The surface this nanobody covers is part sheet and part helix. Strands supply a leucine, a phenylalanine and a tryptophan, nearby helices add a methionine and another leucine, and lysines and glutamates are scattered around these oily side chains. It belongs to a glutaredoxin domain-containing protein from Diacronema lutheri.

The target sequence: MGDANAGIQILVTAMGSNALQVAETRKLVDLLLNKKVTFEQIDGSSDADLRNKMWEKSGKRSYPQIFLNGEFWGDLDMIQSLVDNNEFDKTFAAYMTGPTPRNTQQE

The starting nanobody: QVQLQESGGGLVQAGGSLRLSCAASGNDDIFYSMGWYRQAPGKEREFVAAIPPLDFTRYADSVKGRFTISRDNAKNTVYLQMNSLKPEDTAVYYCASILYPYWGQGTQVTVSS

Computed backbone of the complex, before any changes:
Amino acid sequence: MGDANAGIQILVTAMGSNALQVAETRKLVDLLLNKKVTFEQIDGSSDADLRNKMWEKSGKRSYPQIFLNGEFWGDLDMIQSLVDNNEFDKTFAAYMTGPTPRNTQQE
Amino acid sequence: QVQLQESGGGLVQAGGSLRLSCAASGNDDIFYSMGWYRQAPGKEREFVAAIPPLDFTRYADSVKGRFTISRDNAKNTVYLQMNSLKPEDTAVYYCASILYPYWGQGTQVTVSS
């Protein structure tokens, strides 16, 4: 069924024995919220079975990870590269909630 | 309508090579972020390689150094060059438009030892 895994899922950790992973999780969450992206957080420390399936799909045992429609897409560095190159909005337009911001710039 | 067609699968001995192709037709935006995934019987479909915008290619750890994803924008085609194949690489390989959930039908790769 397409709805169970539709959209953006991020694999995160709330129980950070690794301060870098917790900090990167916070950066990713803040970035997505600022971009008005709809996403679901999956806490790998509280759902080990789902975490293990997601790690199997990505081939990585790290946090955070970004999944699109249930499939691994990338990490924070990939998202940041899109933002730095002004490609985020075009890339993720389908995942943004609410009305598309009106373009108030006139040409 | 968007269509993705994979080709290039087959039977190969361990240590051999195959090149998979994925021709995309329809909306040009689907070619913007493309990837290869694979699924062996009884396992989850797993990420293999992606060529997102700006060509920042990514690979699963299990295939780094052996597989190469590339694209030919003039042909709207994405490739997966698979070298040094292992029996563990046996799977159905899927081409996907990652940002929009369009999938090819899959192509079987079988690596015999």

None of these binders has been made or tested, and both structures and outcomes are computed. Residues are numbered sequentially along each chain, without an antibody numbering scheme.

In the starting model, the nanobody's framework does much of the touching. Its Tyr37, Trp103 and residues 44 to 47 meet the target's Glu56, Lys57, Glu71 and Phe72. Of the three binding loops, CDR1 reaches the target's Glu87, CDR2 lies along its Met78 helix, and CDR3 rests on its Leu68 and Thr91. Each variant is built on, and compared with, the best design so far, which we'll call the incumbent.

D28S/P52K/Y100R changes one residue in each loop. Asp28 in CDR1 has no lasting partner, Pro52 in CDR2 rests on the target's Met78, and Tyr100 in CDR3 grazes its Ala94. In this variant, the bond with the target is predicted to be weaker than in the starting design. No reliable binding pose emerges. A charged lysine may suit the oily methionine poorly, though any of the three mutations could be responsible.

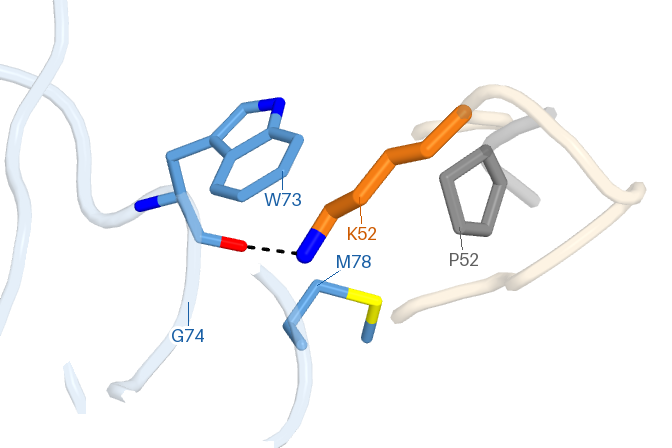
P52K beside the target's Trp73 and Met78, with the old side chain gray, the new one orange and target residues blue. Only one of the repeated predictions is pictured each time, with dashes for its possible hydrogen bonds; the text goes by what most predictions agree on, which may be fewer bonds.

In Y32K/P52M/L99I, Pro52 is joined by CDR1's Tyr32, which hydrogen-bonds to the target's Glu87 and leans on Lys90 and Thr91, and by CDR3's Leu99, which touches Thr91 and bonds through its backbone to the target's Tyr95. The binding outlook is predicted to be positive, and this becomes the incumbent. Lys32 forms a salt bridge with Glu87, Met52 spreads across the target's Trp73, Met78 and Leu82, and Ile99 meets Trp73 and Thr91. Fuller hydrophobic coverage and the charge pair may both contribute.

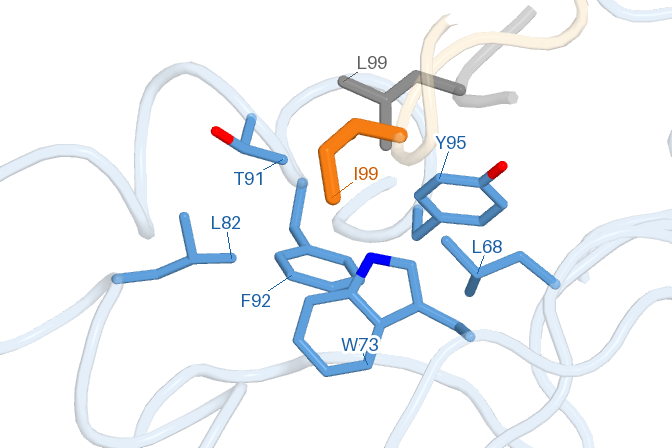
L99I among the target's Leu68, Trp73, Thr91 and Tyr95.

Next comes D29F/I98T/Y102D. Asp29 in CDR1 pairs with the target's Lys90 while sitting near the like-charged Glu87. In CDR3, Ile98 lies against the target's Trp73 and Tyr102 skims its Glu107. The predicted call is that binding falls sharply. The complex cannot be placed with confidence, but losing a salt bridge and putting a polar group beside tryptophan are plausible costs.

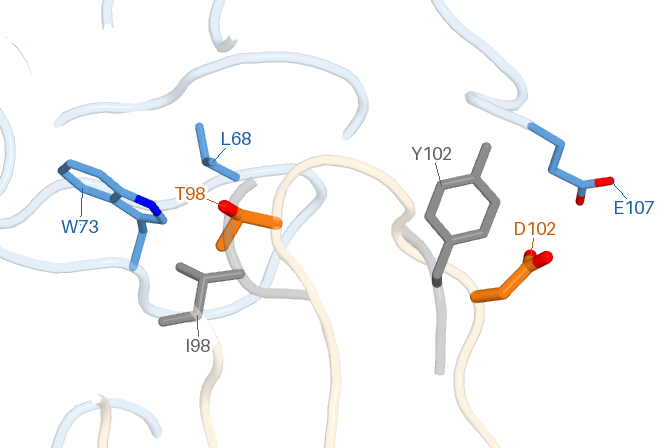
I98T and Y102D overlaid on the earlier pose, with the target's Leu68, Trp73 and Glu107.

D28T/F56W/I98R replaces the same Ile98 on Trp73, along with Asp28 and CDR2's Phe56, neither of which holds a steady contact in the incumbent. The model suggests that affinity ends up higher than before, and all three mutations carry forward. Arg98 lies along the target's Trp73 and hydrogen-bonds to its backbone, Trp56 covers its Met78 and Ser81, and the binder's Pro53 picks up Leu82. Thr28 stays unengaged. Arginine may fit because its long stem can rest on a ring while its tip reaches a backbone carbonyl.

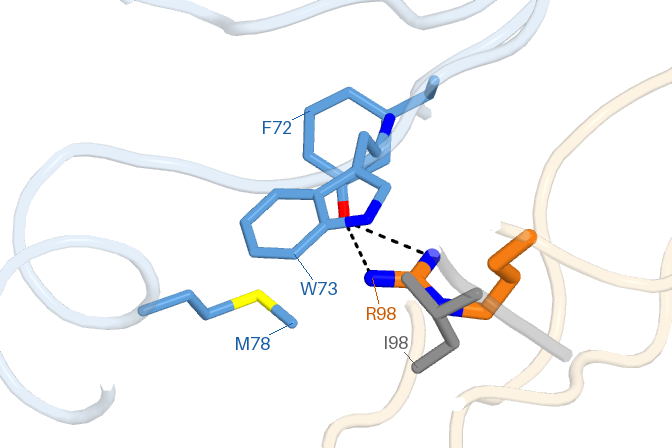
I98R beside the target's Phe72, Trp73 and Met78.

P53A/L54F/Y100I alters two CDR2 neighbors, Pro53 on the target's Leu82 and Glu87 and Leu54 on its Asn85, plus Tyr100, which now brushes its Asn69. Here the bond with the target is expected to be far weaker than in the incumbent. There is no dependable pose to inspect. Proline restricts the backbone, so removing it might loosen the loop.

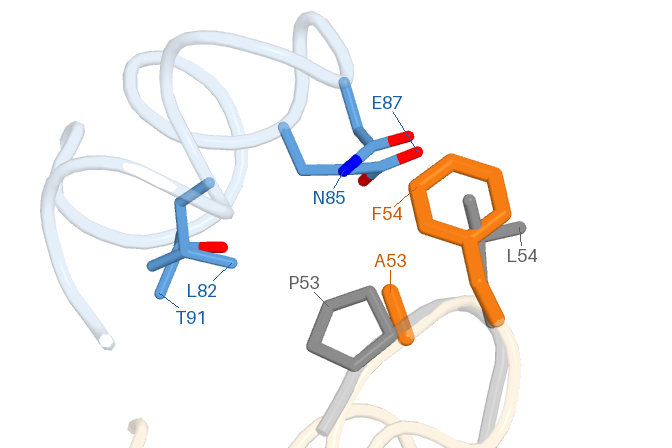
L54F and P53A overlaid on the earlier pose, near the target's Leu82, Asn85 and Glu87.

L54P/Y100W/P101I again takes Leu54 off the target's Asn85, and swaps CDR3's Tyr100 and Pro101, both in faint contact with its Asn69. The computed binding outlook is strongly negative, with no settled arrangement of the two proteins. Adding a proline to one loop and removing one from another could reshape both.

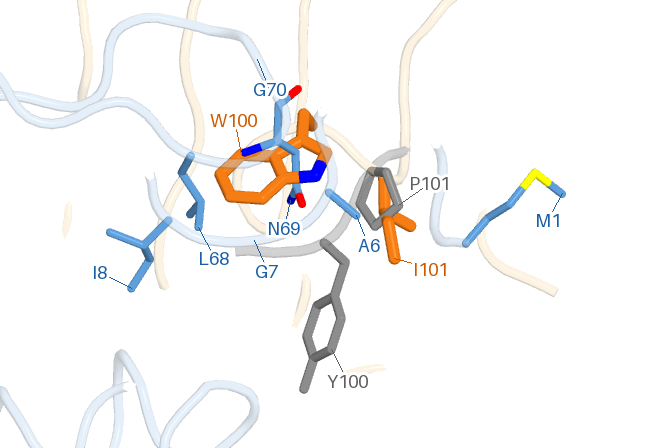
Y100W and P101I overlaid on the earlier pose, near the target's Leu68, Asn69 and Gly70.

P53T/L54I/R98W changes the CDR2 pair that covers the target's Leu82, Asn85 and Glu87, together with the arginine bonded to its Trp73. The prediction is greatly reduced binding. The pose is uncertain, but tryptophan probably cannot reproduce arginine's reach to the backbone, and Pro53 is lost as well.

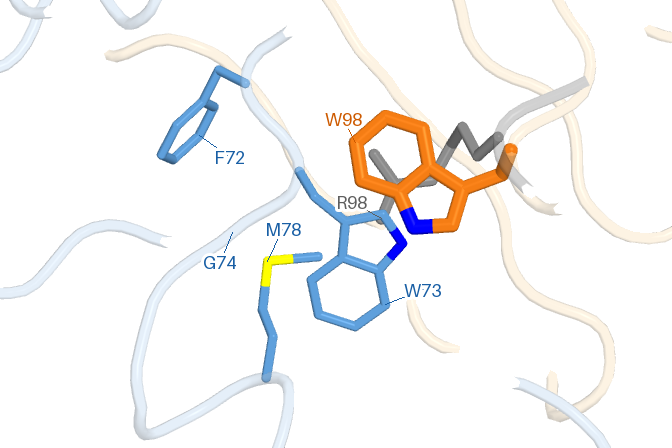
R98W overlaid on the earlier pose, with the target's Phe72, Trp73 and Met78.

M52Y/L54F/I99V involves three hydrophobic residues. Met52 spans the target's Trp73, Met78 and Leu82, Leu54 touches its Asn85, and Ile99 meets its Thr91 while making a backbone hydrogen bond to Tyr95. The model suggests that this leaves affinity much lower, and it finds no convincing complex. Rigid rings may crowd CDR2, while valine offers CDR3 less surface.

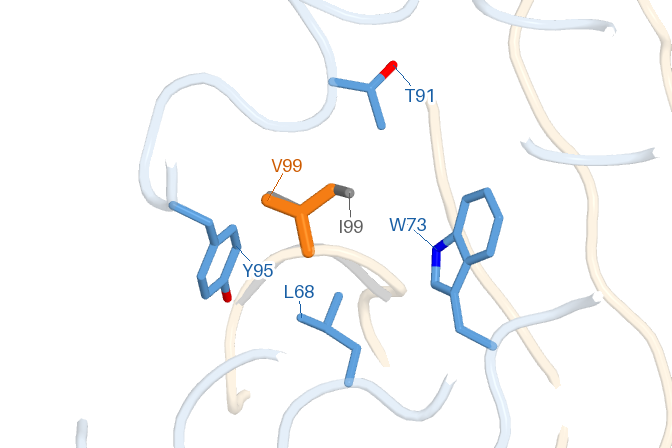
I99V overlaid on the earlier pose, among the target's Leu68, Trp73, Thr91 and Tyr95.

R58N/I99A/P101A shortens three side chains. Arg58 in CDR2 forms a salt bridge with the target's Asp75 and rests on Met78, though it is also near the positive Lys60. Ile99 sits on the target's Thr91, and Pro101 just reaches its Asn69. In this variant, the modelled bond is far weaker than the incumbent's. No trustworthy pose results, perhaps because a charge pair and hydrophobic bulk disappear together.

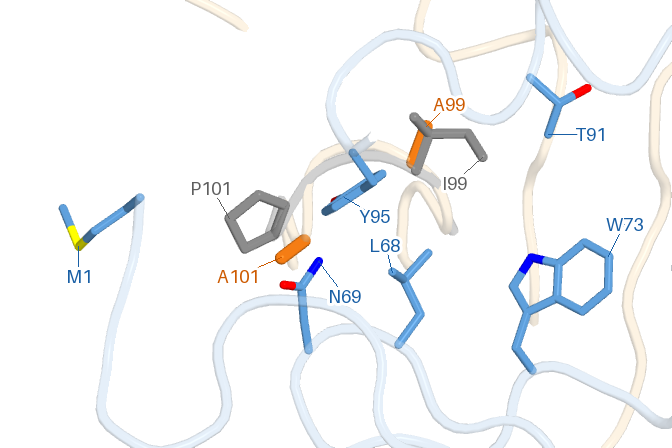
I99A and P101A overlaid on the earlier pose, with the target's Asn69, Trp73, Thr91 and Tyr95.

R58H/R98Y puts rings in place of two arginines, one paired with the target's Asp75 and the other bonded to its Trp73 backbone. The predicted outlook for binding is very poor. The binder's placement is unclear, but neither ring has arginine's length or dependable positive charge, so both polar links are probably at risk.

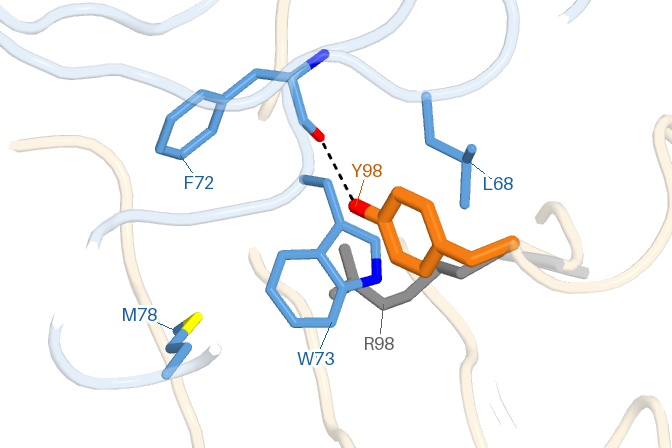
R98Y with the target's Leu68, Phe72, Trp73 and Met78.

R98Q/P101T exchanges Arg98, on the target's Trp73, and Pro101, at the edge of its Asn69, for neutral polar residues. The computed call is a large drop in binding. Gln98 only brushes the target's Leu68, Asn69, Trp73 and Tyr95. Thr101 settles against Asn69 and the binder's Arg58 gains a bond to the target's Phe72 backbone, but framework Tyr37 and Glu44 lose their hydrogen bonds to Phe72 and Glu56. Glutamine seems too short to stand in for arginine, and the disturbance appears to extend beyond the loop.

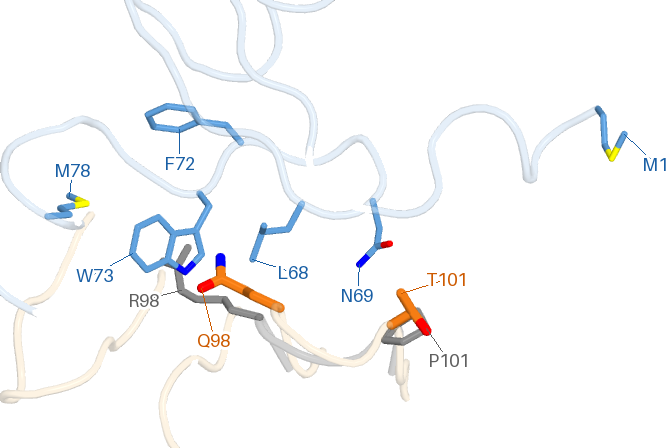
R98Q and P101T near the target's Leu68, Asn69 and Trp73.

Y100T is a single mutation, at a CDR3 tyrosine that hardly reaches the target's Asn69. The model suggests that it leaves affinity higher than before, so it joins the incumbent. Thr100 makes only glancing contact with the target's Lys90. Elsewhere, the binder's Asp61 gains a backbone hydrogen bond with the target's Gly59, while its Glu44 lets go of the target's Glu56. The local contacts don't explain the gain.

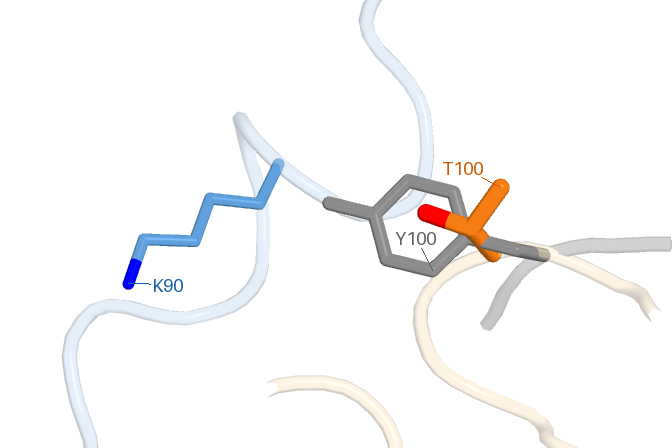
Y100T and the target's Lys90, with the earlier binder overlaid on the variant's pose.

P53F also comes alone, replacing the proline that now lies on the target's Leu82 and Asn85. The bond with the target is predicted to be much weaker than in the incumbent, and no clear pose forms. Alanine and threonine here also belonged to losing variants, so the loop may depend on proline's shape, whatever the size of the substitute.

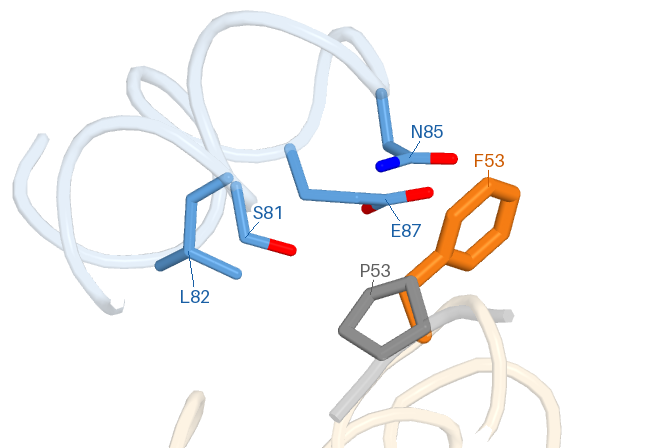
P53F overlaid on the earlier pose, beside the target's Ser81, Leu82, Asn85 and Glu87.

K32R/I99V makes two conservative swaps. Lys32 pairs with the target's Glu87, close to its Lys90, and Ile99 now touches Glu87 and bonds through its backbone to Thr91. The modelled binding outlook is strongly negative. Arg32 keeps the salt bridge, and Val99 contacts the target's Thr91 and Tyr95. However, the binder's Arg45 loses its backbone bond to the target's Lys57, and Trp56 comes off Asp77 and Met78. Small substitutions may be shifting how the whole nanobody sits.

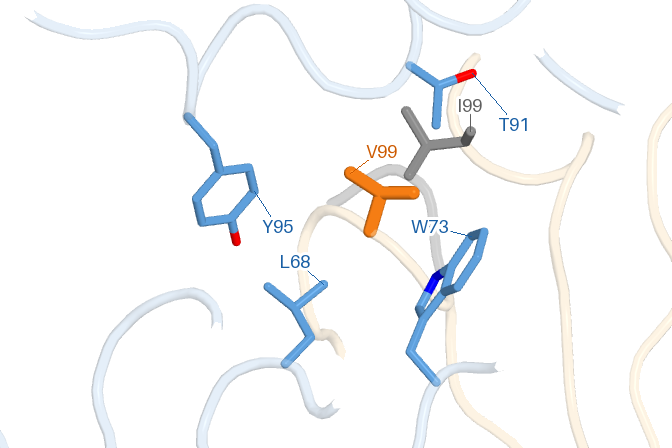
I99V among the target's Leu68, Trp73, Thr91 and Tyr95, with the earlier binder overlaid on the variant's pose.

W56E/I99M changes that same Ile99, beside Glu87 and Thr91, along with Trp56, which covers the target's Asp77, Met78 and Ser81 and hydrogen-bonds to the serine. The predicted call is greatly enhanced binding, making this the incumbent. Met99 nestles among the target's Leu68, Trp73, Thr91, Phe92 and Tyr95, with a backbone bond to Tyr95. The binder's new Glu56 keeps just the bond to Ser81, its Lys32 moves against Lys90 and Thr91, and its Glu44 regains the backbone bond it had lost. An unbranched, flexible methionine plausibly enters this aromatic pocket better than isoleucine, although the two mutations' effects cannot be separated.

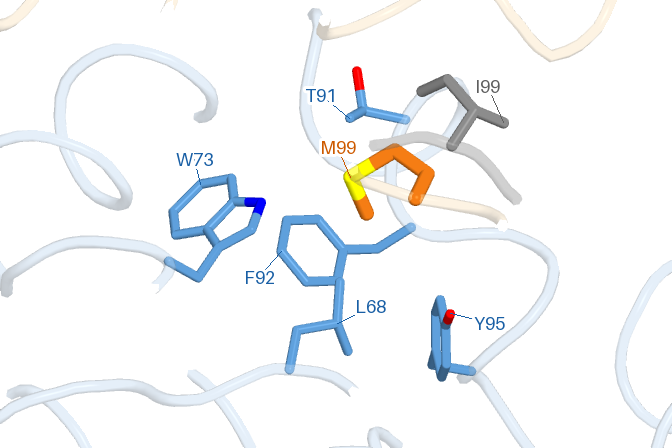
I99M among the target's Leu68, Trp73, Thr91, Phe92 and Tyr95, with the earlier binder overlaid on the variant's pose.

R98A/T100L trims the arginine on the target's Trp73 and replaces Thr100, which has no regular partner. The model suggests that affinity lands far lower than before, and offers no firm pose. Alanine can supply neither arginine's long contact surface nor its side-chain hydrogen bond, which is the likeliest cause.

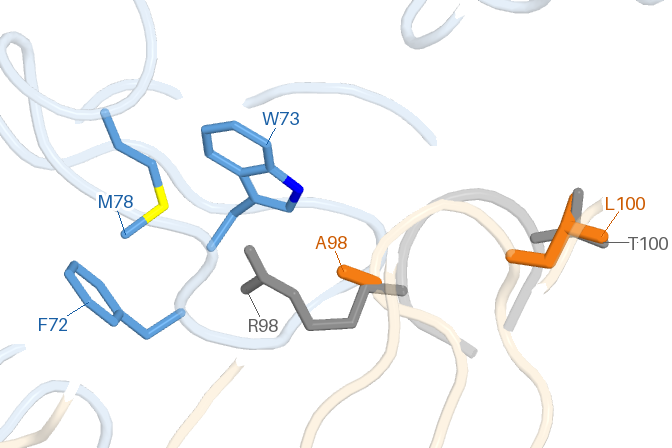
R98A and T100L overlaid on the earlier pose, with the target's Phe72, Trp73 and Met78.

R98Y now appears by itself, changing only the residue that lies on the target's Trp73 and bonds to its backbone. In this variant, the computed bond with the target is far weaker than in the incumbent. The geometry is unresolved, but this time the loss belongs to one mutation. An aromatic ring next to tryptophan is apparently no substitute for arginine's flexible stem and charged tip.

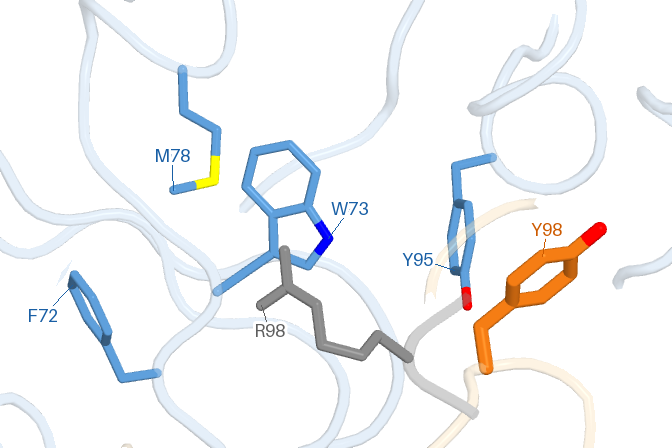
R98Y overlaid on the earlier pose, with the target's Phe72, Trp73, Met78 and Tyr95.

K32Q/R98H replaces Lys32, resting on the target's Lys90 and Thr91, and Arg98, on its Trp73. The expected effect on binding is strongly negative. His98 touches the target's Leu68 and Trp73 and makes a backbone bond to Tyr95, but the link to Trp73's backbone is gone, and Gln32 finds no stable contact. The binder's Met52 also leaves Leu82, and Met99 leaves Leu68 and Trp73. Histidine may be competing with Met99 for the same surface.

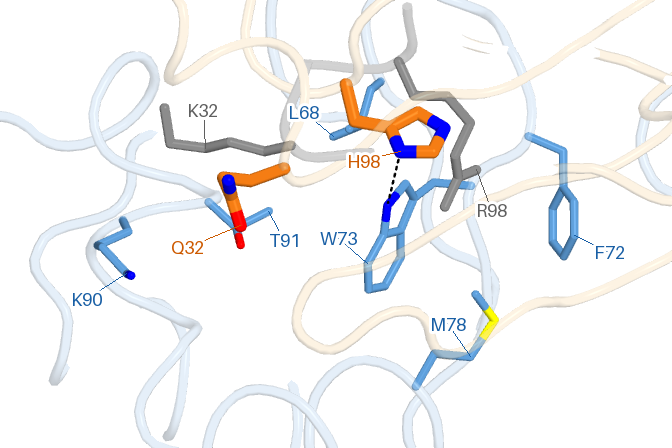
R98H and K32Q with the target's Leu68, Trp73, Lys90 and Thr91.

The best design overall is therefore the one produced by W56E/I99M. It carries D28T/Y32K/P52M/F56E/I98R/L99M/Y100T relative to the start, is predicted to bind far better, and has a confidently modelled interface.

Its sequence: QVQLQESGGGLVQAGGSLRLSCAASGNTDIFKSMGWYRQAPGKEREFVAAIMPLDETRYADSVKGRFTISRDNAKNTVYLQMNSLKPEDTAVYYCASRMTPYWGQGTQVTVSS

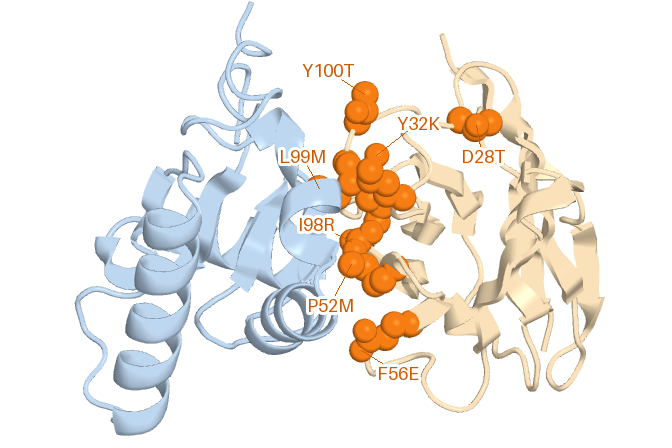
The whole final complex, with the target pale blue, the binder pale orange and side chains that differ from the start as orange spheres.

So what does this target want? The predictions favor long, flexible side chains gathered around its Trp73. That means methionine at binder position 52, extending to the target's Met78 and Leu82, methionine at 99, in the pocket lined by Leu68, Phe92 and Tyr95, and arginine at 98, bonded to the Trp73 backbone. Each arrived alongside other mutations, so their individual shares are uncertain, but every variant that gives up Arg98 fares far worse.

Around that core, the predictions favor keeping the binder's Pro53 and Leu54 against the helical surface, Arg58 paired with the target's Asp75, and Lys32 beside its Lys90 and Thr91. Position 56 can do without a ring, with glutamate still bonding to the target's Ser81, and position 100 does better with threonine than tyrosine. The framework's hold on the target's Lys57, Glu71 and Phe72 is worth preserving too. The clearest things to avoid are phenylalanine at 53 and tyrosine at 98. On the evidence of combined mutations, the predictions also discourage other replacements for that proline or arginine, and short side chains at 99.